# Changing a minibinder against an α-L-arabinofuranosidase domain protein

The surface covered by the binder consisted mainly of two β-strands and their adjoining loops, one strand lying at the very beginning of the target chain. Such a surface offers backbone groups for hydrogen bonding and side chains for packing. The target was an α-L-arabinofuranosidase C-terminal domain-containing protein from Alteriqipengyuania lutimaris, and the binder had 72 residues. All structures and binding effects described here were computed, not measured.

Target sequence: MPLVDVSVARGEDGKLIVSLINLSPDTSARVTTNLEGTASGRIITGPELDTHNTFDNPERITPAPYTARSRGGELVFDLPAKSLVVVTID

Starting binder sequence: MSILELLRELRLKIEDEDGNVVEIDPEEVVRDEGFVIVDAVRKGGKVRYLVEVEVIEDDDFPFIRVRVYKLN

Here is the predicted structure of the unmutated complex.
């Protein structure tokens, strides 16, 4: 069973798209890269990954904004337990 | 951009909550075709990780996947 899954692809405009998954049910993970720039995108955490909010109101997935800026030549992602982050690097 | 160049640019380092660090060496990953065993020492014990790197080369979209497994 993987603990952390990181996927990186390059889009047509040359920008990297990064997907990070922390599959641990109870521990966080930190992923450090040498990327420079600003990561921007969305994060979905455990409650929203597993939730059926109400039967009267169909399930809503509400991803939150996620950003991170490089510092000192490093771009760092903090991944809560049971989380998915998808970002584009600018 | 080649896969090696992308791995060098990423220089991935994964740290768990206990401070154990898994650092990905791009040349080792490419040479060993995507499987690297990493040992970290904590609190008098050793934690062993398997790092699996999958490279999917498409004509338009090179794709890298890094999966880290805790073996003990």
């Amino acid at each position: 069973m993987p603990l952390v899954d990181v996927s990186v692809a390059r889009g047509e405009d040359g920008k990297l798209i990064v997907s990070l998954i922390n599959l641990s049910p109870d521990t966080s993970a930190r992923v450090t890269t040498n990327l420079e720039g600003t990561a921007s995108g969305r994060i979905i955490t455990g409650p929203e990954l597993d939730t059926h909010n109400t039967f009267d109101n169909p399930e809503r997935i509400t991803p939150a904004p996620y950003t991170a800026r490089s510092r000192g030549g490093e771009l760092v992602f903090d991944l809560p337990a049971k989380s998915l982050v998808v970002v584009t690097i600018d | 951009m080649s896969i090696l160049e992308l791995l060098r640019e990423l220089r991935l380092k994964i740290e768990d909550e206990d401070g154990n660090v898994v650092e990905i060496d791009p040349e080792e990953v490419v040479r060993d075709e995507g499987f690297v065993i990493v040992d970290a020492v904590r609190k008098g014990g050793k934690v062993r990780y398997l790092v699996e790197v999958e490279v999917i080369e498409d004509d338009d979209f090179p794709f890298i996947r890094v999966r880290v497994y805790k073996l003990n």

At the start, the binder's first strand paired with the target around R30 and T32, and its fifth strand paired with target L3 to V8. Every change below was made in the binder, and each mutant was compared with the parent, meaning the best design up to that point.

## F63P

F63P left predicted affinity about the same, and the parent was kept. In the binder's fifth strand, phenylalanine had packed against target S7, whereas proline lay against target A9. The aromatic ring seemed dispensable in this background.

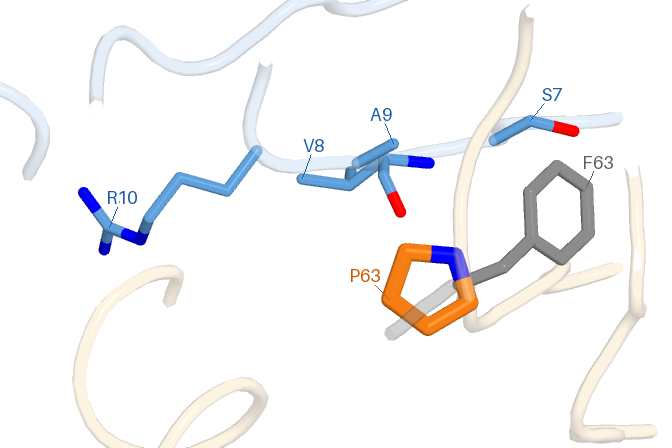
F63P near target S7, V8, A9 and R10, with the old side chain in gray, the new one in orange and target residues in blue. Only one of the repeated predictions is pictured each time, with dashes for its possible hydrogen bonds; the description keeps to bonds found in a majority of the models.

## E17R

E17R was expected neither to help nor to hurt, so it was not retained. This loop residue still touched target T27 but lost its hydrogen bonds to target S28. Tolerance of a charge reversal suggested that charge mattered little here.

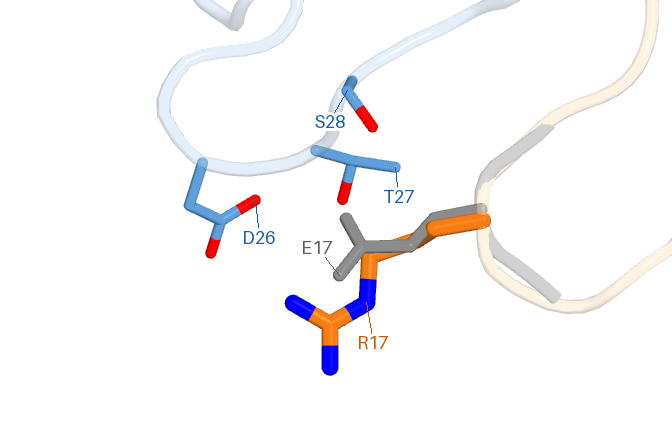
E17R beside target D26, T27 and S28.

## E15A and K70R

With E15A and K70R, predicted affinity rose, and this mutant became the parent. Alanine kept the first strand's backbone hydrogen bond to target R30. In the fifth strand, arginine grazed target L3, where lysine had made no lasting contact.

Binder D16 and Y49 also gained packing on target L3, and binder K13 formed a salt bridge with target E74, although some contacts with target S28, T32 and T33 disappeared. Neither change could be credited alone.

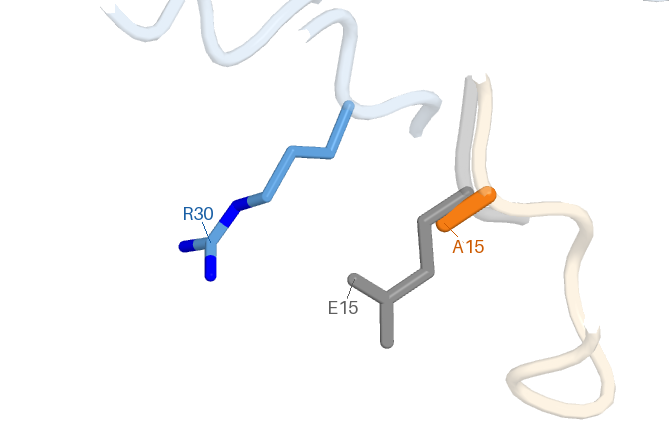
E15A beside target R30.

## R67L and V68T

Together, R67L and V68T were predicted to weaken binding greatly. Both lay in the fifth strand. Leucine packed on target P2 and D5 but could not reproduce arginine's salt bridge to D5. Threonine retained the backbone bonds to target L3 and V4 but lost valine's packing on V4. Removing a charge pair and putting a hydroxyl into a nonpolar contact were both plausible costs.

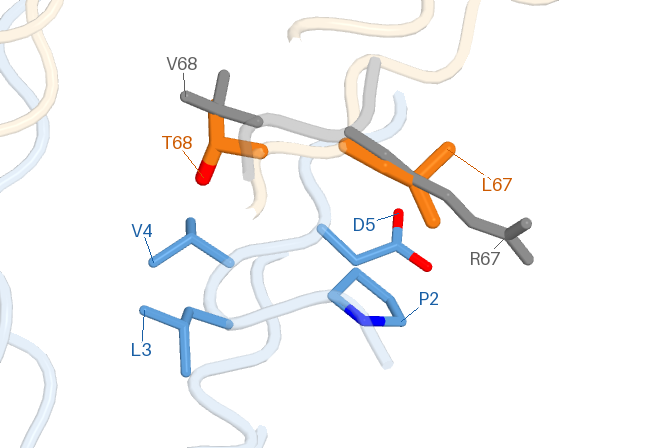
R67L and V68T along target P2, L3, V4 and D5.

## A15F

Predicted affinity was lower with A15F. Phenylalanine kept the backbone bond to target R30 and added packing on target R30 and T32. However, binder E9 and K13 lost their salt bridges to target R10 and E74, and binder D16 left target L3. The ring may have gained local contact at the expense of the wider fit.

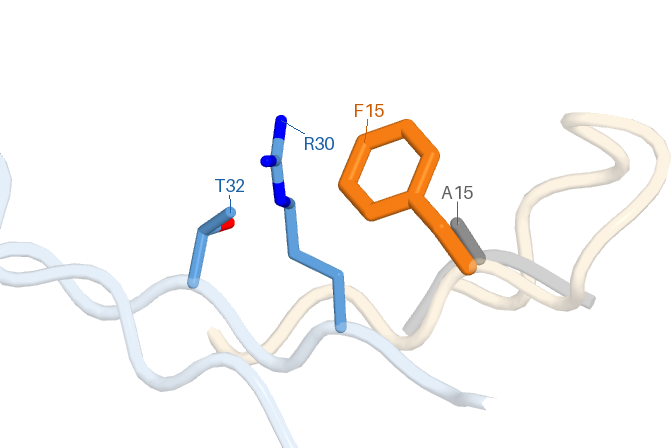
A15F next to target R30 and T32.

## V68W

V68W was expected to reduce affinity sharply. Tryptophan preserved valine's backbone bonds and packing on target V4, and also reached target V6. Meanwhile, binder D16 and Y49 lost contact with target L3. The large indole probably fitted poorly in a space suited to valine.

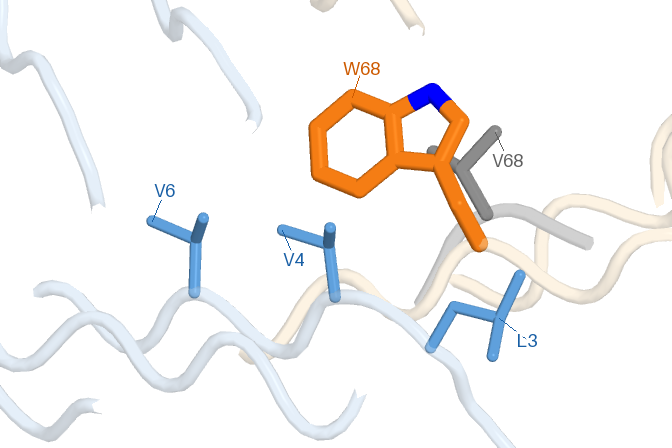
V68W with target L3, V4 and V6.

## R42L and F63Y

The pair R42L and F63Y was expected to hurt. Position 42, in the binder's third strand, had no persistent target contact with either residue. Tyrosine at 63 packed on target A9, whereas the parent's phenylalanine had touched both S7 and A9. Salt bridges to target R10 and E74 also vanished. The cost could not be assigned to either change.

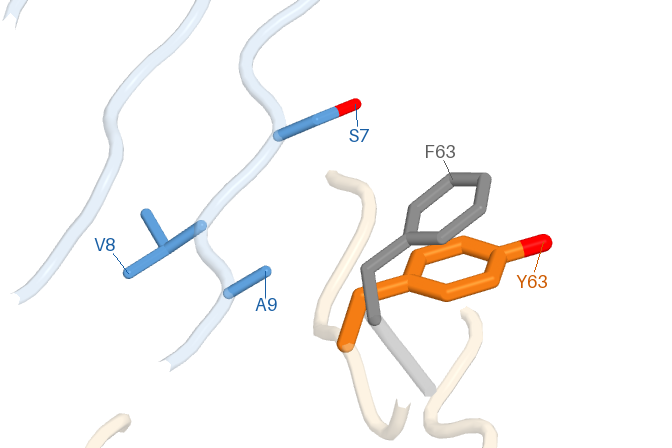
F63Y near target S7, V8 and A9.

## K13V

K13V was predicted to strengthen binding and was carried forward. Valine kept the first strand's backbone bond to target T32 while giving up lysine's salt bridge to target E74. Nearby, binder E9 and R11 gained hydrogen bonds to target N34, as binder L10 lost its own bond there and its packing on target V8. Binder M1 also bonded to target R10.

β-branched residues favor extended backbones, so valine may have steadied the pairing strand. The salt bridge was apparently expendable.

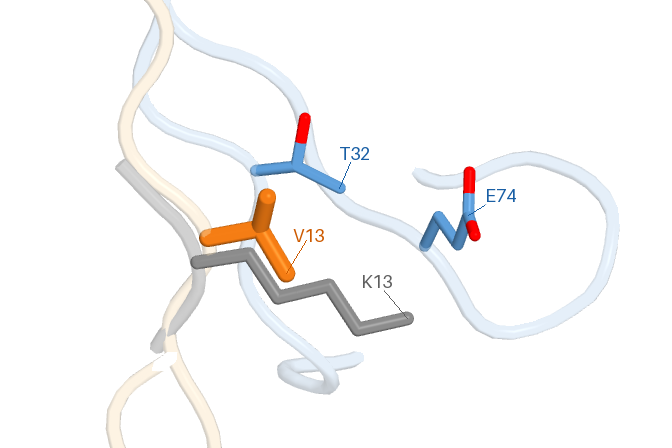
K13V with target T32 and E74.

## L10F, E17S, V47I and F63Y

Predicted affinity was higher with L10F, E17S, V47I and F63Y, and this mutant became the parent. In the loop before the first strand, leucine had packed only on target L35, while phenylalanine spanned target V8, T33 and L35. Serine at 17 kept the hydrogen bonds to target S28, position 47 in the fourth strand stayed out of steady contact, and tyrosine at 63 remained on target A9.

Binder L12 gained packing on target V6, and binder P62 gained a backbone bond to target R10. Fuller coverage of a largely nonpolar patch by binder F10 was an attractive explanation, but this mutant did not isolate it.

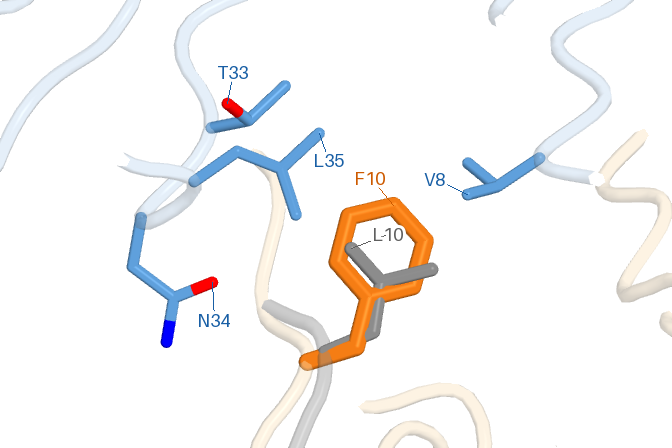
L10F among target V8, T33, N34 and L35.

## Y63P

Predicted affinity fell steeply with Y63P. Tyrosine had packed on target A9, but the mutant could not be placed reliably on the target, so its contacts were unknown. Proline had been tolerated here in the starting design, which showed that its effect depended on the background. Its restricted backbone may have conflicted with the newer pairing between binder P62 and target R10.

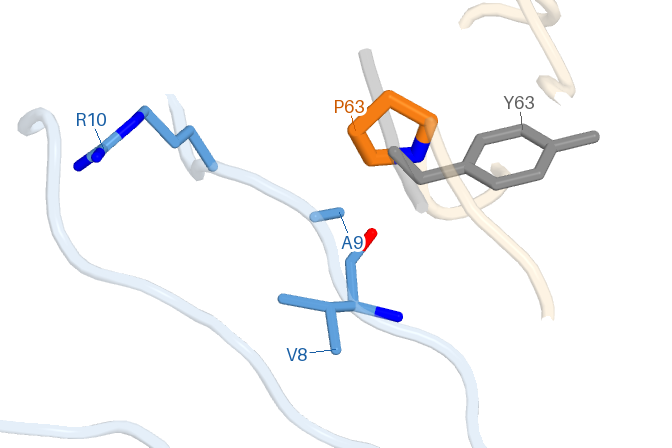
Y63P near target V8, A9 and R10.

## I3T, L12A, P62W and R67Y

Combining I3T, L12A, P62W and R67Y was expected to hurt badly. In the binder's helix, threonine lost isoleucine's faint contact with target V8. Leucine at 12 had packed on target V6 and T33, whereas alanine only brushed target V31, T32 and T33. Tryptophan at 62 replaced the backbone bond to target R10 with packing, and tyrosine at 67 stayed on target D5 without a positive charge. Lost nonpolar bulk at 12 was one likely contributor among several.

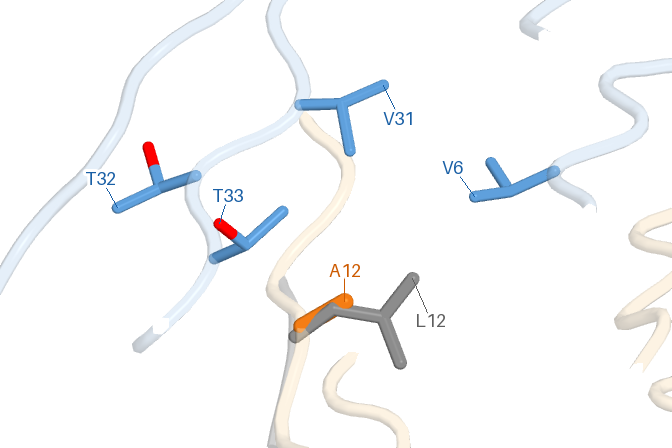
L12A with target V6, V31, T32 and T33.

## E9S

With E9S, predicted affinity was essentially unchanged, and the parent stayed. This helix position hydrogen-bonded to target N34 through its backbone before and after, which probably explained why the side chain mattered little.

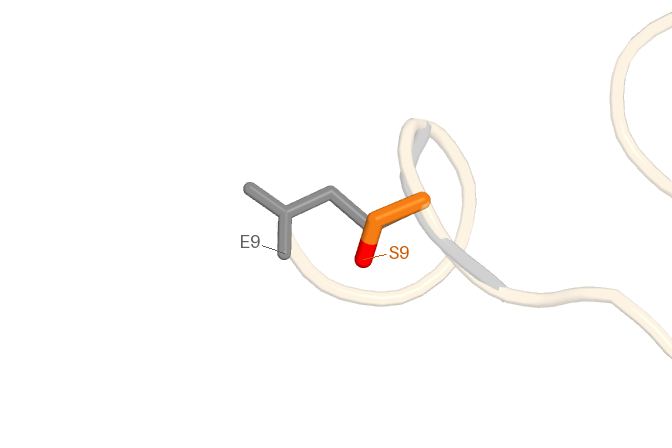
E9S, with no target residue close enough to be drawn.

## L6R and A15K

L6R with A15K was predicted to weaken binding. The helix leucine had packed on target V8 and L16, but arginine made only glancing contact with L16. Lysine at 15 kept the backbone bond to target R30. A charge on a nonpolar patch could have been costly, as could a positive side chain near that target arginine.

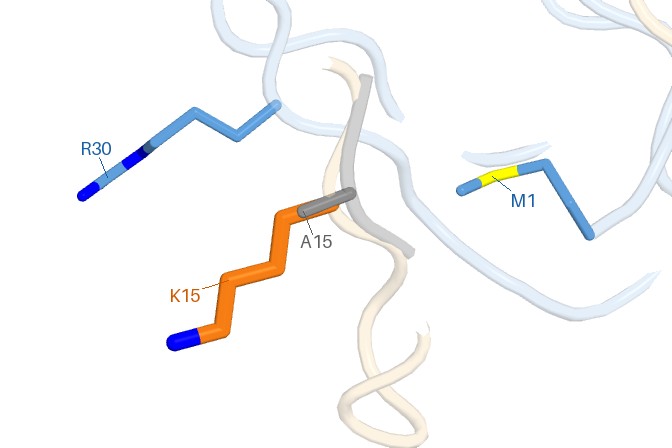
A15K with target M1 and R30.

## L12G, F61E, R67E and R70L

Predicted affinity was far lower with L12G, F61E, R67E and R70L, and no trustworthy model of the complex emerged. In the parent, these positions had respectively packed on target V6 and T33, packed on target A9, packed on target D5, and made a backbone bond to target P2. Glycine removed a nonpolar side chain from a pairing strand, and glutamate at 67 would have faced an aspartate. Either could have contributed.

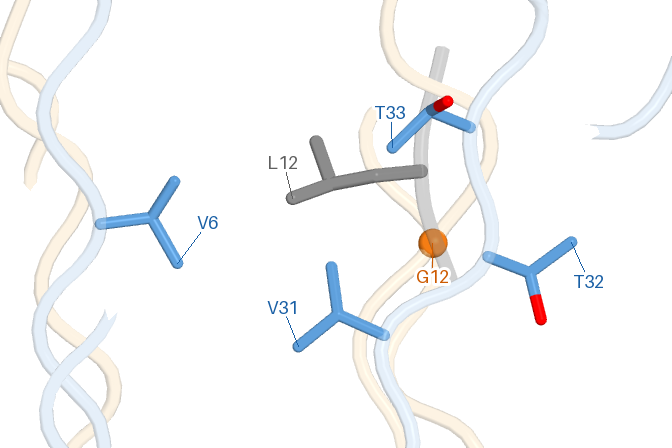
L12G with target V6, V31, T32 and T33.

## M1E and P62Y

M1E and P62Y together were expected to reduce affinity. Both loop positions had hydrogen-bonded to target R10 through their backbones. Afterwards, glutamate had no stable target contact, and tyrosine only skimmed target A9 and R10. Binder R65 also lost its salt bridge to target D5. Looser attachment around target R10 was a plausible cause.

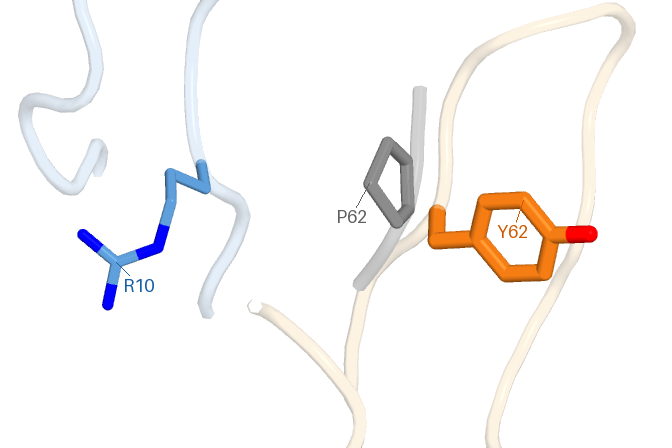
P62Y beside target R10.

## Y63I and R67K

Predicted affinity fell with Y63I and R67K. Isoleucine packed on target S7 instead of A9, while lysine preserved both the positive charge and the packing on target D5. Binder F61 also left target A9, and binder P62 lost its bond to target R10. This suggested a poorer fit at that end of the strand, though the lysine could not be cleared.

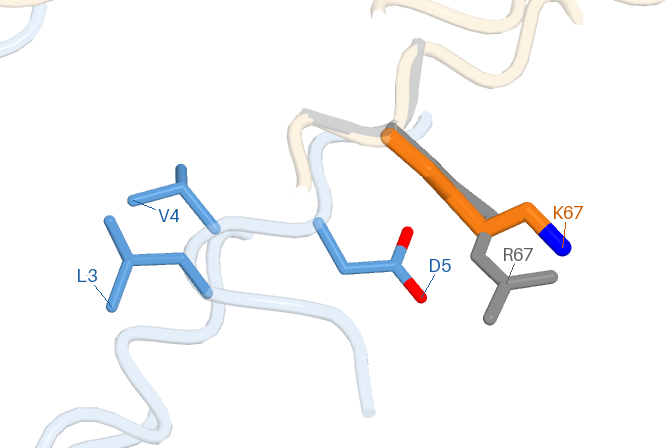
R67K along target L3, V4 and D5.

## F10L, A15V, I64E and V68I

The combination of F10L, A15V, I64E and V68I was predicted to weaken binding severely. Leucine at 10 kept target L35 but lost target V8 and T33. Positions 15, 64 and 68 retained their backbone bonds to target R30, V8 and V4, and 68 added one to target L3. Reduced packing and a new charge beside the nonpolar target V8 were likely costs that intact strand pairing could not offset.

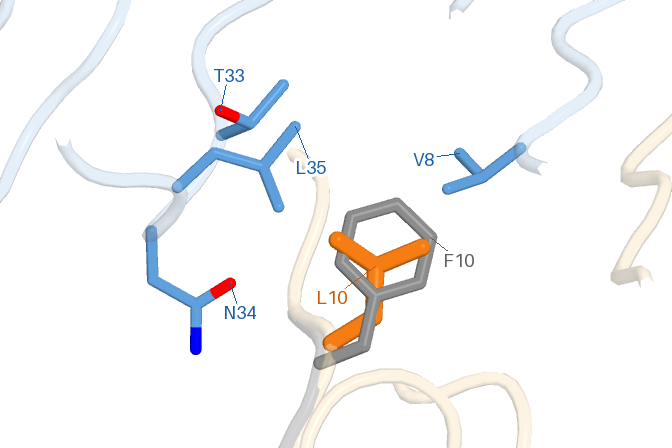
F10L among target V8, T33, N34 and L35.

## The resulting design

The best design carried L10F, K13V, E15A, E17S, V47I, F63Y and K70R. Its predicted affinity was much higher than that of the starting binder, and its interface was modelled with confidence.

Final binder sequence: MSILELLREFRLVIADSDGNVVEIDPEEVVRDEGFVIVDAVRKGGKIRYLVEVEVIEDDDFPYIRVRVYRLN

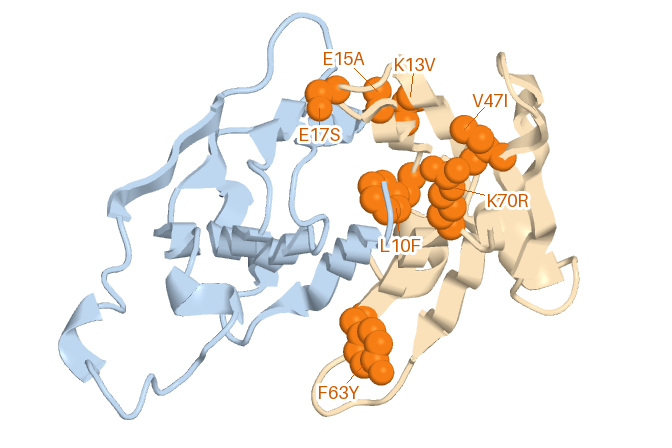
The whole final complex, with the target in pale blue, the binder in pale orange and side chains that differ from the start as orange spheres.

## What the predictions favored

The favored interface rested on backbone pairing along both target strands. Binder positions 11, 13, 15 and 17 bonded to target N34, T32, R30 and S28. Binder positions 62, 64, 66, 68 and 70 bonded to target R10, V8, V6, V4 and P2.

Single changes favored valine over lysine at binder position 13, alanine over phenylalanine at 15, and valine over tryptophan at 68. Positions 9 and 17 tolerated different polar side chains. Evidence from combined changes was less direct, but supported nonpolar binder L6, F10 and L12 against target V6, V8, L16, T33 and L35. It also supported keeping binder P62, an aromatic residue at 63 beside target A9, and arginine at 67 near target D5.

The predictions argued against bulky rings at binder positions 15 and 68, and against proline at 63 in the final background. More tentatively, they disfavored shrinking binder L12 or placing charges at 6 and 64, next to the target's nonpolar patch.